Biochemist: The target is a putative gamma-glutamylcyclotransferase from Burkholderiales.

Target sequence: MSLAIFTYGSLMFDPVWRRVVRGRYASAAAVLADHARYAVRDETYPGVVPQAGASVAGLLYFDVSADDVAALDAFEGNAYRRDQVTVTTADGKTYSAATYLFLNGADLTGDPWLPEAFRMERFLATYCRERLSE

Starting minibinder sequence: MNVFDMTDEEVERVPNPDVAENIRELREAAKNSPAFTARQLIEVFFVQAAGSMDDEGLELFREIARADQ

A model of the two together, with the target as the first chain:
Amino acid sequence: MSLAIFTYGSLMFDPVWRRVVRGRYASAAAVLADHARYAVRDETYPGVVPQAGASVAGLLYFDVSADDVAALDAFEGNAYRRDQVTVTTADGKTYSAATYLFLNGADLTGDPWLPEAFRMERFLATYCRERLSE
Amino acid sequence: MNVFDMTDEEVERVPNPDVAENIRELREAAKNSPAFTARQLIEVFFVQAAGSMDDEGLELFREIARADQ
């Protein structure tokens, strides 16, 4: 069964997304309410956790195949849990989606993770290569 | 400087045409995207630009995005 997938970190970037999934999916910008996105200590990527009053912008991918959801689960590994959330697109419409919430809050720095500061080449050379070569 | 407060003349003077076009699109999107904060719009437009913009343009966009912090 397919799922809508809300991305908020490295997977928002097409060079990362295309390395993990095989299919092509429509996408839209969306906001996840009552969550916050923080930099993970000593890493290039973020974690998102529930936090009342905060919100996170990201990309919602529609109708992601079960095989590609399994690939995303493997890519995210045990640091994240896939949970159901509700997100809102720019037109105000809401969607039930899955996203990857970060499990170990002690590893979050409390500093916001900024997409424009993402060191994608470093991420691809380290985390991405490690995870996908397995 | 806030990209949403720039005059049309200031946008036209942005030295990279791809960055200037992204700024124009961002300003237009803000009129129709009430669910997003100004900061969040910059974030999602940066993500889209990162897939299509050369390194020089992307670095300029980063500098402009930081100025809105």
């Amino acid at each position: 069964m397919s799922l809508a997938i809300f991305t908020y970190g490295s997977l928002m970037f097409d060079p990362v997304w295309r390395r993990v999934v095989r299919g092509r999916y429509a996408s839209a910008a969306a906001v996840l309410a009552d969550h916050a996105r923080y930099a993970v200590r000593d890493e290039t990527y973020p974690g998102v956790v529930p936090q009342a009053g905060a919100s996170v912008a990201g990309l919602l991918y529609f109708d992601v195949s079960a095989d590609d959801v399994a690939a995303l689960d493997a890519f995210e590994g045990n640091a994240y849990r896939r949970d159901q959330v509700t997100v809102t697109t720019a037109d105000g419409k809401t969607y039930s989606a899955a996203t990857y919430l970060f499990l170990n809050g002690a590893d979050l720095t409390g500093d916001p993770w900024l997409p424009e500061a993402f060191r994608m080449e470093r991420f691809l050379a380290t985390y991405c290569r490690e995870r996908l070569s397995e | 400087m806030n990209v949403f407060d720039m005059t049309d003349e200031e946008v036209e003077r942005v030295p990279n045409p791809d960055v200037a076009e992204n700024i124009r699109e961002l300003r237009e999107a803000a009129k129709n995207s009430p669910a997003f904060t100004a900061r969040q719009l910059i974030e999602v437009f940066f993500v889209q630009a990162a897939g299509s913009m050369d390194d020089e343009g992307l670095e300029l966009f980063r500098e402009i995005a930081r100025a809105d912090q």

Structural biologist: Every structure here is predicted, and every effect on binding is computed from those models rather than measured.

Biochemist: What happens in the first step, with F36->A and R39->K in the binder?

Structural biologist: The pair is computed to be strongly unfavorable. Binder loop residue F36 rests on target A29, A30, V31, A57 and A90, while R39 in helix 3 forms a salt bridge with target E116. The variant cannot be placed reliably. Losing the ring's hydrophobic surface may matter, but the two effects can't be separated.

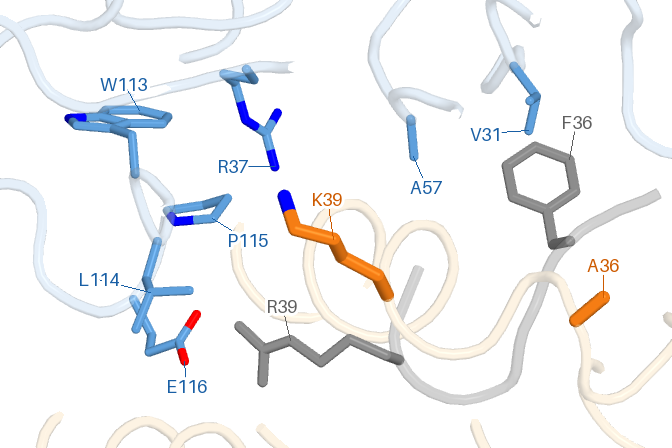
F36->A and R39->K overlaid on the earlier pose near target V31, A57 and E116, with old side chains gray, new ones orange and target residues blue. Dashes in these pictures mark polar contacts in a single prediction; some don't hold up in repeat predictions, and the text doesn't count them.

Biochemist: Back on the starting design, what about R62->V in helix 4?

Structural biologist: That is computed to be favorable and gives us the working design. Valine still touches target E116 but lacks arginine's hydrogen bond to its backbone, and binder A65 loses contact with it. These contacts don't explain the gain.

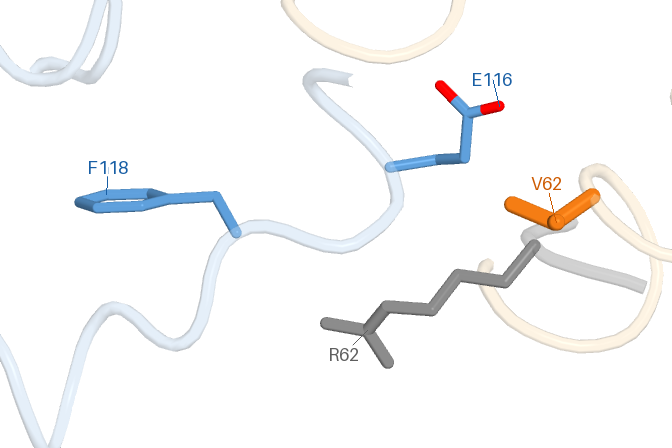
R62->V beside target E116 and F118.

Biochemist: And F46->D in helix 3?

Structural biologist: It is computed to be very unfavorable and is dropped. The ring lies against target F13, P115 and E116; with aspartate, no dependable pose emerges. The swap removes that packing and probably brings a repelling negative charge near E116.

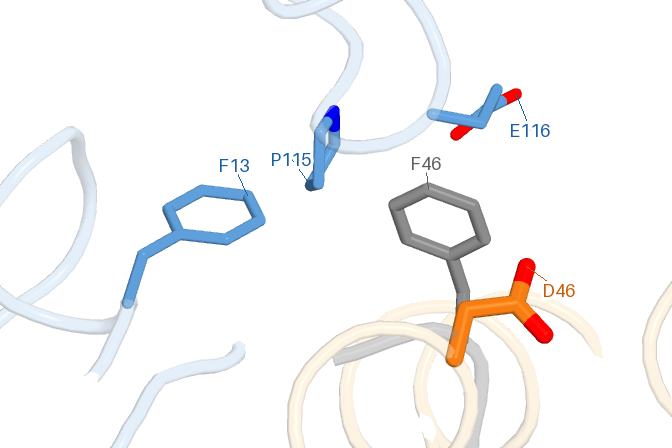
F46->D with target F13, P115 and E116.

Biochemist: How do Q40->N and V44->T fare, in the same helix?

Structural biologist: Together they are computed to be unfavorable, so neither stays. Binder Q40 hydrogen-bonds to target S55, including its backbone, whereas the shorter asparagine here only touches target V31 and A57. Threonine keeps valine's contact with target A29 and adds A57, bringing a hydroxyl into a nonpolar patch. Either swap could be responsible.

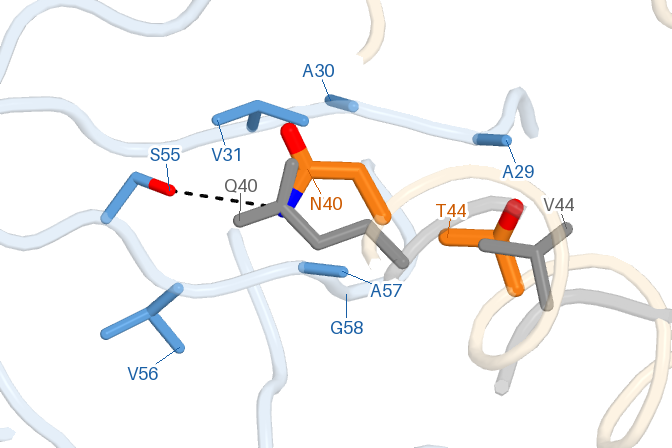
Q40->N and V44->T near target A29, V31, S55 and A57.

Biochemist: What does Q40->L do?

Structural biologist: Leucine is computed to be strongly unfavorable, and glutamine stays. The model finds no convincing placement. Leucine could in principle cover target A57 as glutamine does, but its side chain cannot hydrogen-bond to target S55, which suggests that polar link matters.

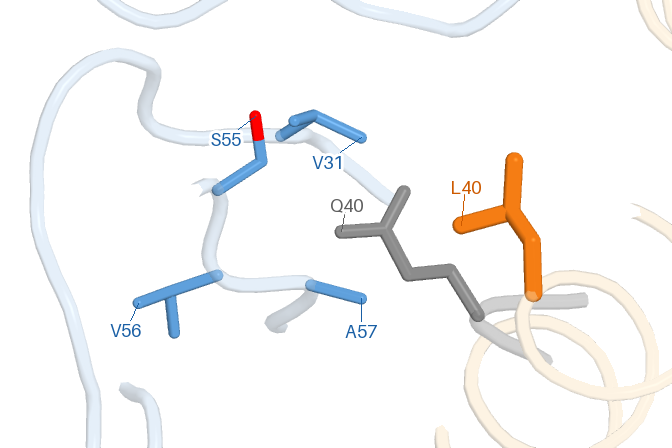
Q40->L near target S55, V56 and A57.

Biochemist: And G51->N, further along helix 3?

Structural biologist: This step is computed to be favorable and joins the working design. Glycine has no consistent partner, while asparagine hydrogen-bonds to the backbone of target M12 and D14 and leans on D14. Its amide likely supplies an extra anchor.

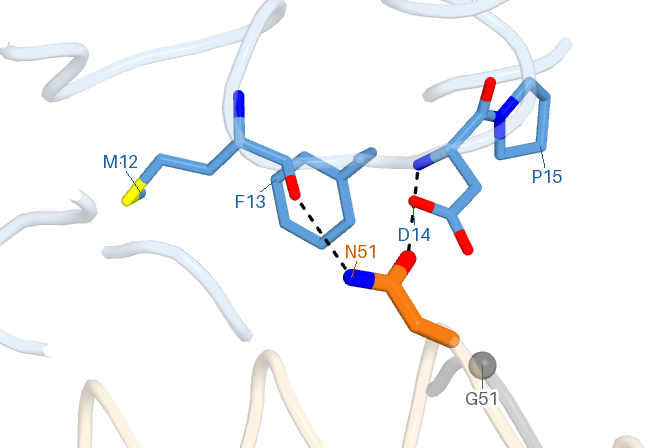
G51->N with target M12, F13 and D14.

Biochemist: What comes of F36->M with N51->K?

Structural biologist: The combination is computed to be highly unfavorable and is discarded. Methionine keeps target A29, V31 and A90 but misses A30 and A57. Lysine still touches target D14 but loses the backbone hydrogen bonds. New contacts from binder P34 to target D91 and binder A35 to target A90 apparently don't compensate, and either swap may carry the cost.

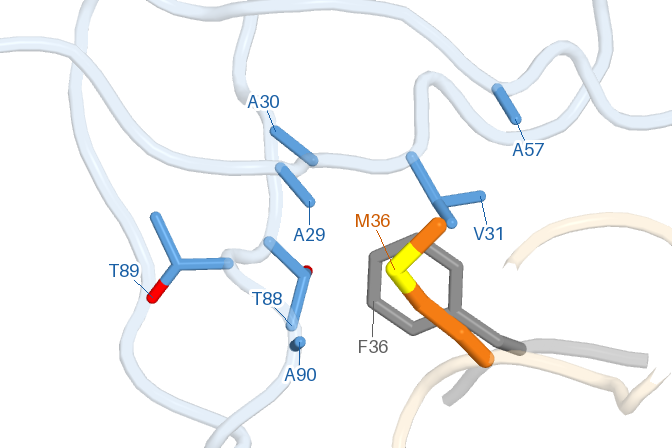
F36->M among target A29, V31, A57 and A90.

Biochemist: What about V62->R, restoring the original residue?

Structural biologist: The reversal is computed to be strongly unfavorable, so valine remains. By now binder V62 has no stable target contact. Arginine regains its hydrogen bond to the backbone of target E116, and binder A65 touches that residue again. The contacts offer no explanation, but both directions agree: this hydrogen bond doesn't make a better design.

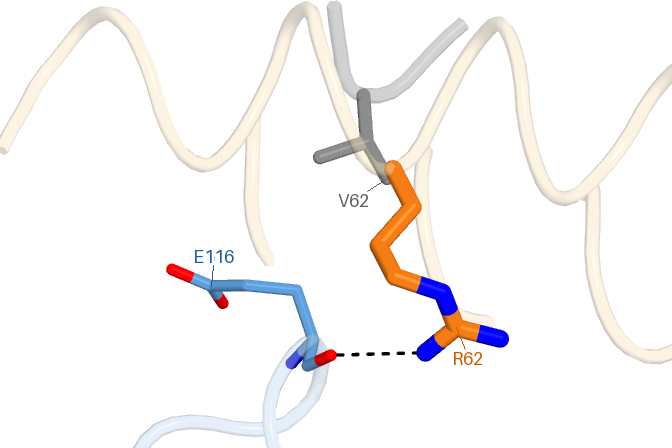
V62->R beside target E116.

Biochemist: And N22->K in helix 2 with R66->E in helix 4?

Structural biologist: They are computed to be favorable, and both carry forward. Neither old residue steadily touches the target, nor does the new lysine. Binder E66 sits near the like-charged target E116, normally a drawback, so the reason for the gain is unclear.

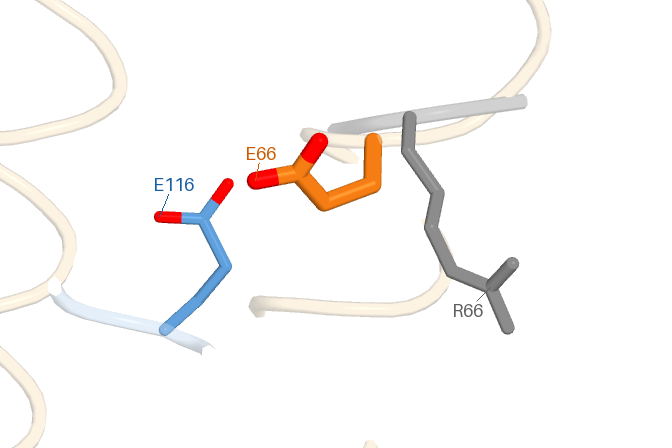
R66->E with target E116.

Biochemist: How does S33->R turn out, in the binder's loop?

Structural biologist: It is computed to be very unfavorable, leaving serine in place. Serine nestles against target A90, which arginine only grazes. A long, charged side chain may fit poorly so close to the target.

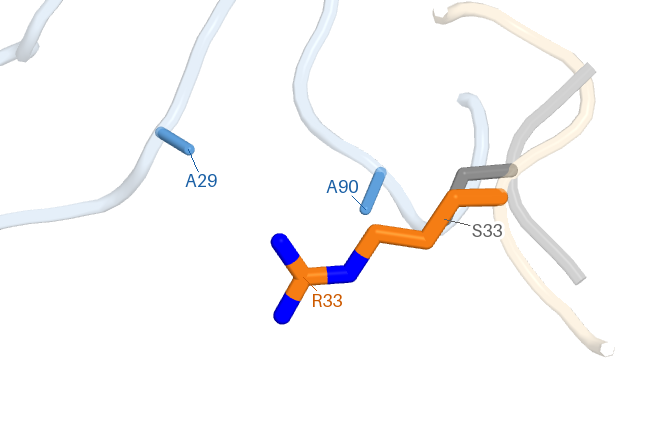
S33->R near target A29 and A90.

Biochemist: What about F36->N?

Structural biologist: This too is computed to be strongly unfavorable, and the ring stays. With asparagine, the binder has no trustworthy pose. This step isolates position 36, and suggests that a small polar amide cannot replace phenylalanine across target A29, A30, V31, A57 and A90.

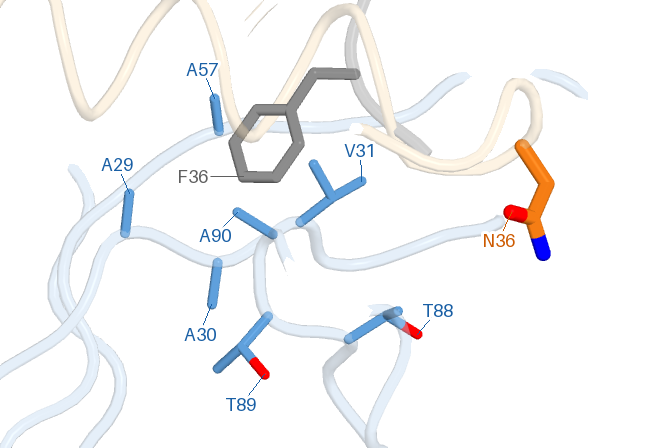
F36->N overlaid on the earlier pose, with target A29, V31, A57 and A90.

Biochemist: And V44->F?

Structural biologist: Phenylalanine is computed to be unfavorable here and isn't kept. It retains valine's contacts with target A29, A57 and G58 and adds A30. Its neighbors rearrange, though: binder F36 trades target A57 for T89, and binder A35 leaves target T88. The extra bulk may disturb the loop's fit.

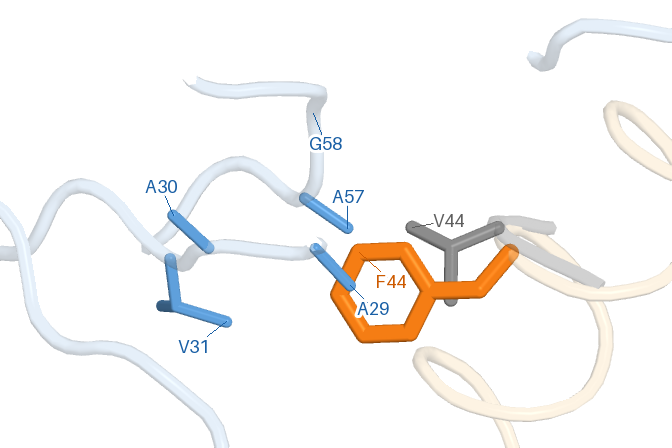
V44->F with target A29, A30, A57 and G58.

Biochemist: What follows from R39->V?

Structural biologist: The swap is computed to be highly unfavorable, so the working design keeps arginine. The salt bridge to target E116 disappears, and valine finds no lasting partner. Binder E43 now lies close to that glutamate, so removing a positive charge may leave their repulsion unbalanced.

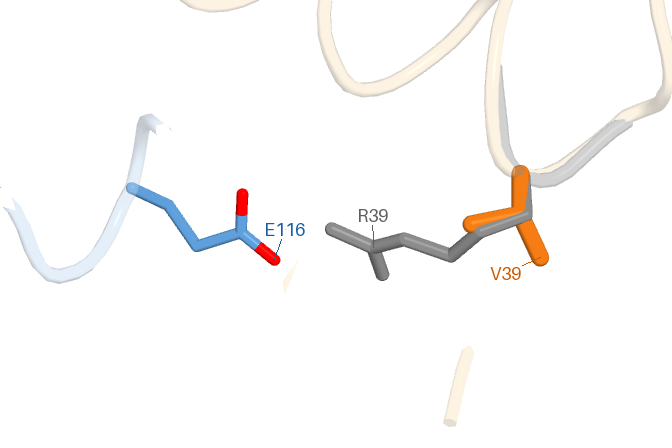
R39->V beside target E116.

Biochemist: And Q40->N paired with F46->R?

Structural biologist: This pair is computed to be favorable and enters the working design. This time asparagine keeps a hydrogen bond to target S55 and contact with A57, though glutamine's backbone bond is gone. Arginine gives up target F13 and P115 but lies against E116, where its positive charge may suit.

Elsewhere, binder A29 meets target A90, binder N32 meets target D91, and binder S33 hydrogen-bonds to the backbone of target T89. Binder R39 loses its salt bridge, so that bond is dispensable in this setting. Neither swap can take sole credit.

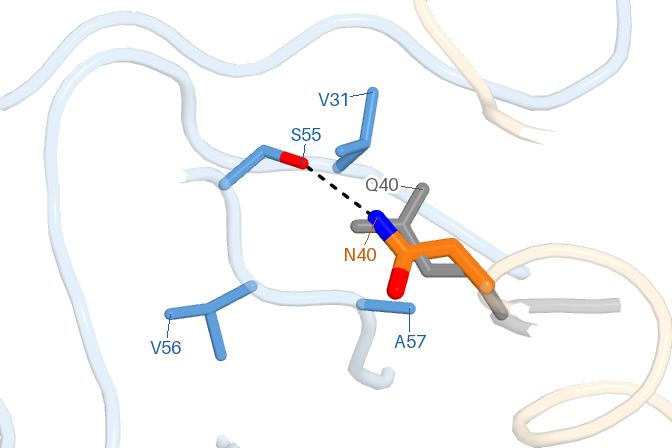
Q40->N near target V31, S55 and A57.

Biochemist: What about N32->D in helix 2 with N51->Q?

Structural biologist: They are computed to be unfavorable and are set aside. Glutamine preserves the backbone bonds to target M12 and D14 but leans on F13 instead of D14. Aspartate leaves target D91, perhaps through charge repulsion, and just brushes A90. The binder shifts, and its S33 loses hold of target T89 and A90. Either swap could drive that movement.

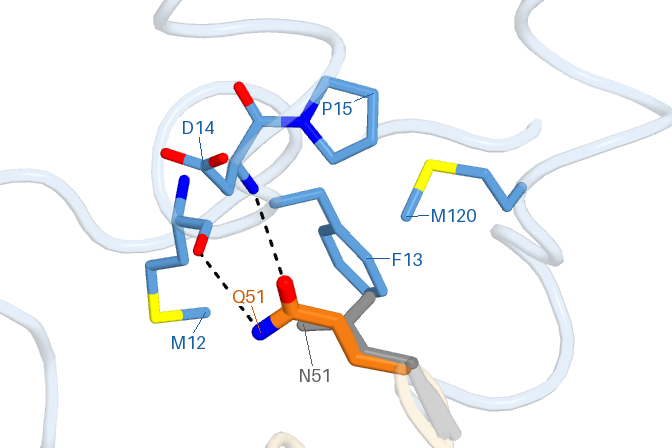
N51->Q near target M12, F13 and D14, with the old binder overlaid on the new pose.

Biochemist: And A35->V in the loop with N40->D?

Structural biologist: The step is computed to be unfavorable, so neither is adopted. Valine keeps target T88 and adds V31, while aspartate touches target A57 but loses the S55 hydrogen bond. The contacts recently gained by binder A29, N32 and S33 also vanish. Those losses plausibly outweigh the added packing, though the swaps aren't tested separately.

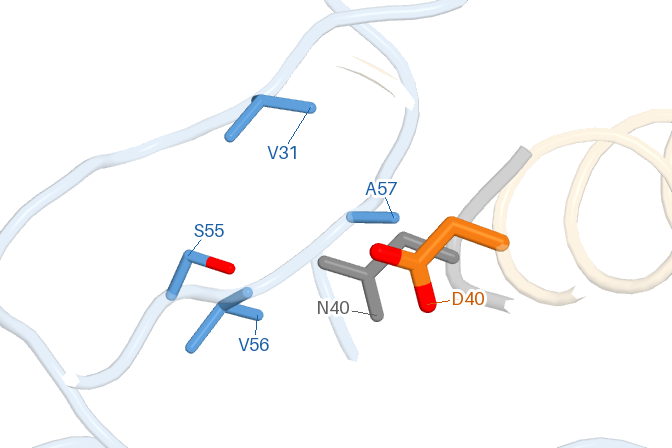
N40->D with target V31, S55 and A57.

Biochemist: Which design comes out best overall?

Structural biologist: The one carrying N22->K, Q40->N, F46->R, G51->N, R62->V and R66->E. It is computed to be far more favorable than the start, with a confidently predicted interface.

Final sequence: MNVFDMTDEEVERVPNPDVAEKIRELREAAKNSPAFTARNLIEVFRVQAANSMDDEGLELFVEIAEADQ

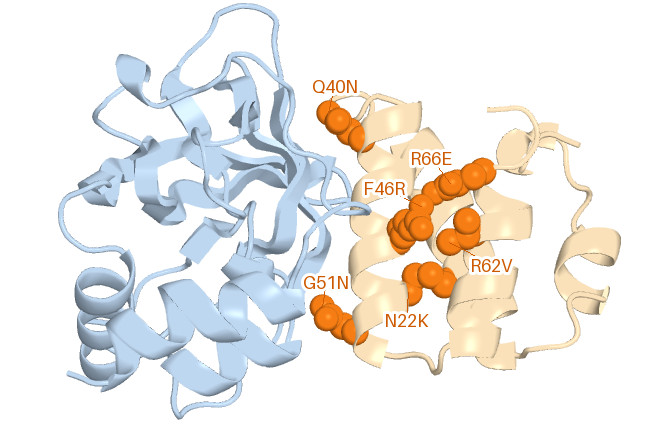
The whole final complex, with the target pale blue, the binder pale orange and side chains that differ from the start as orange spheres.

Biochemist: So what does this target want from a binder?

Structural biologist: The predictions favor hydrophobic cover for the patch around target A29, V31, A57 and A90, with phenylalanine at binder position 36, compact valine at 44 and small serine at 33. They also favor amides that make hydrogen bonds, from binder position 40 to target S55 and from 51 to the backbone of target M12 and D14. Near target E116, the preferred design has arginines at 39 and 46, although the latter is only tested in a pair. Binder E43 forms a salt bridge with target R37, and binder V47 covers target M12 and F13, but neither is varied.

The predictions disfavor a small polar residue at binder position 36, leucine at 40, a bulky ring at 44, valine at 39, aspartate at 46, and arginine at 33 or 62. As positions 44 and 62 show, an added contact does not guarantee better predicted binding.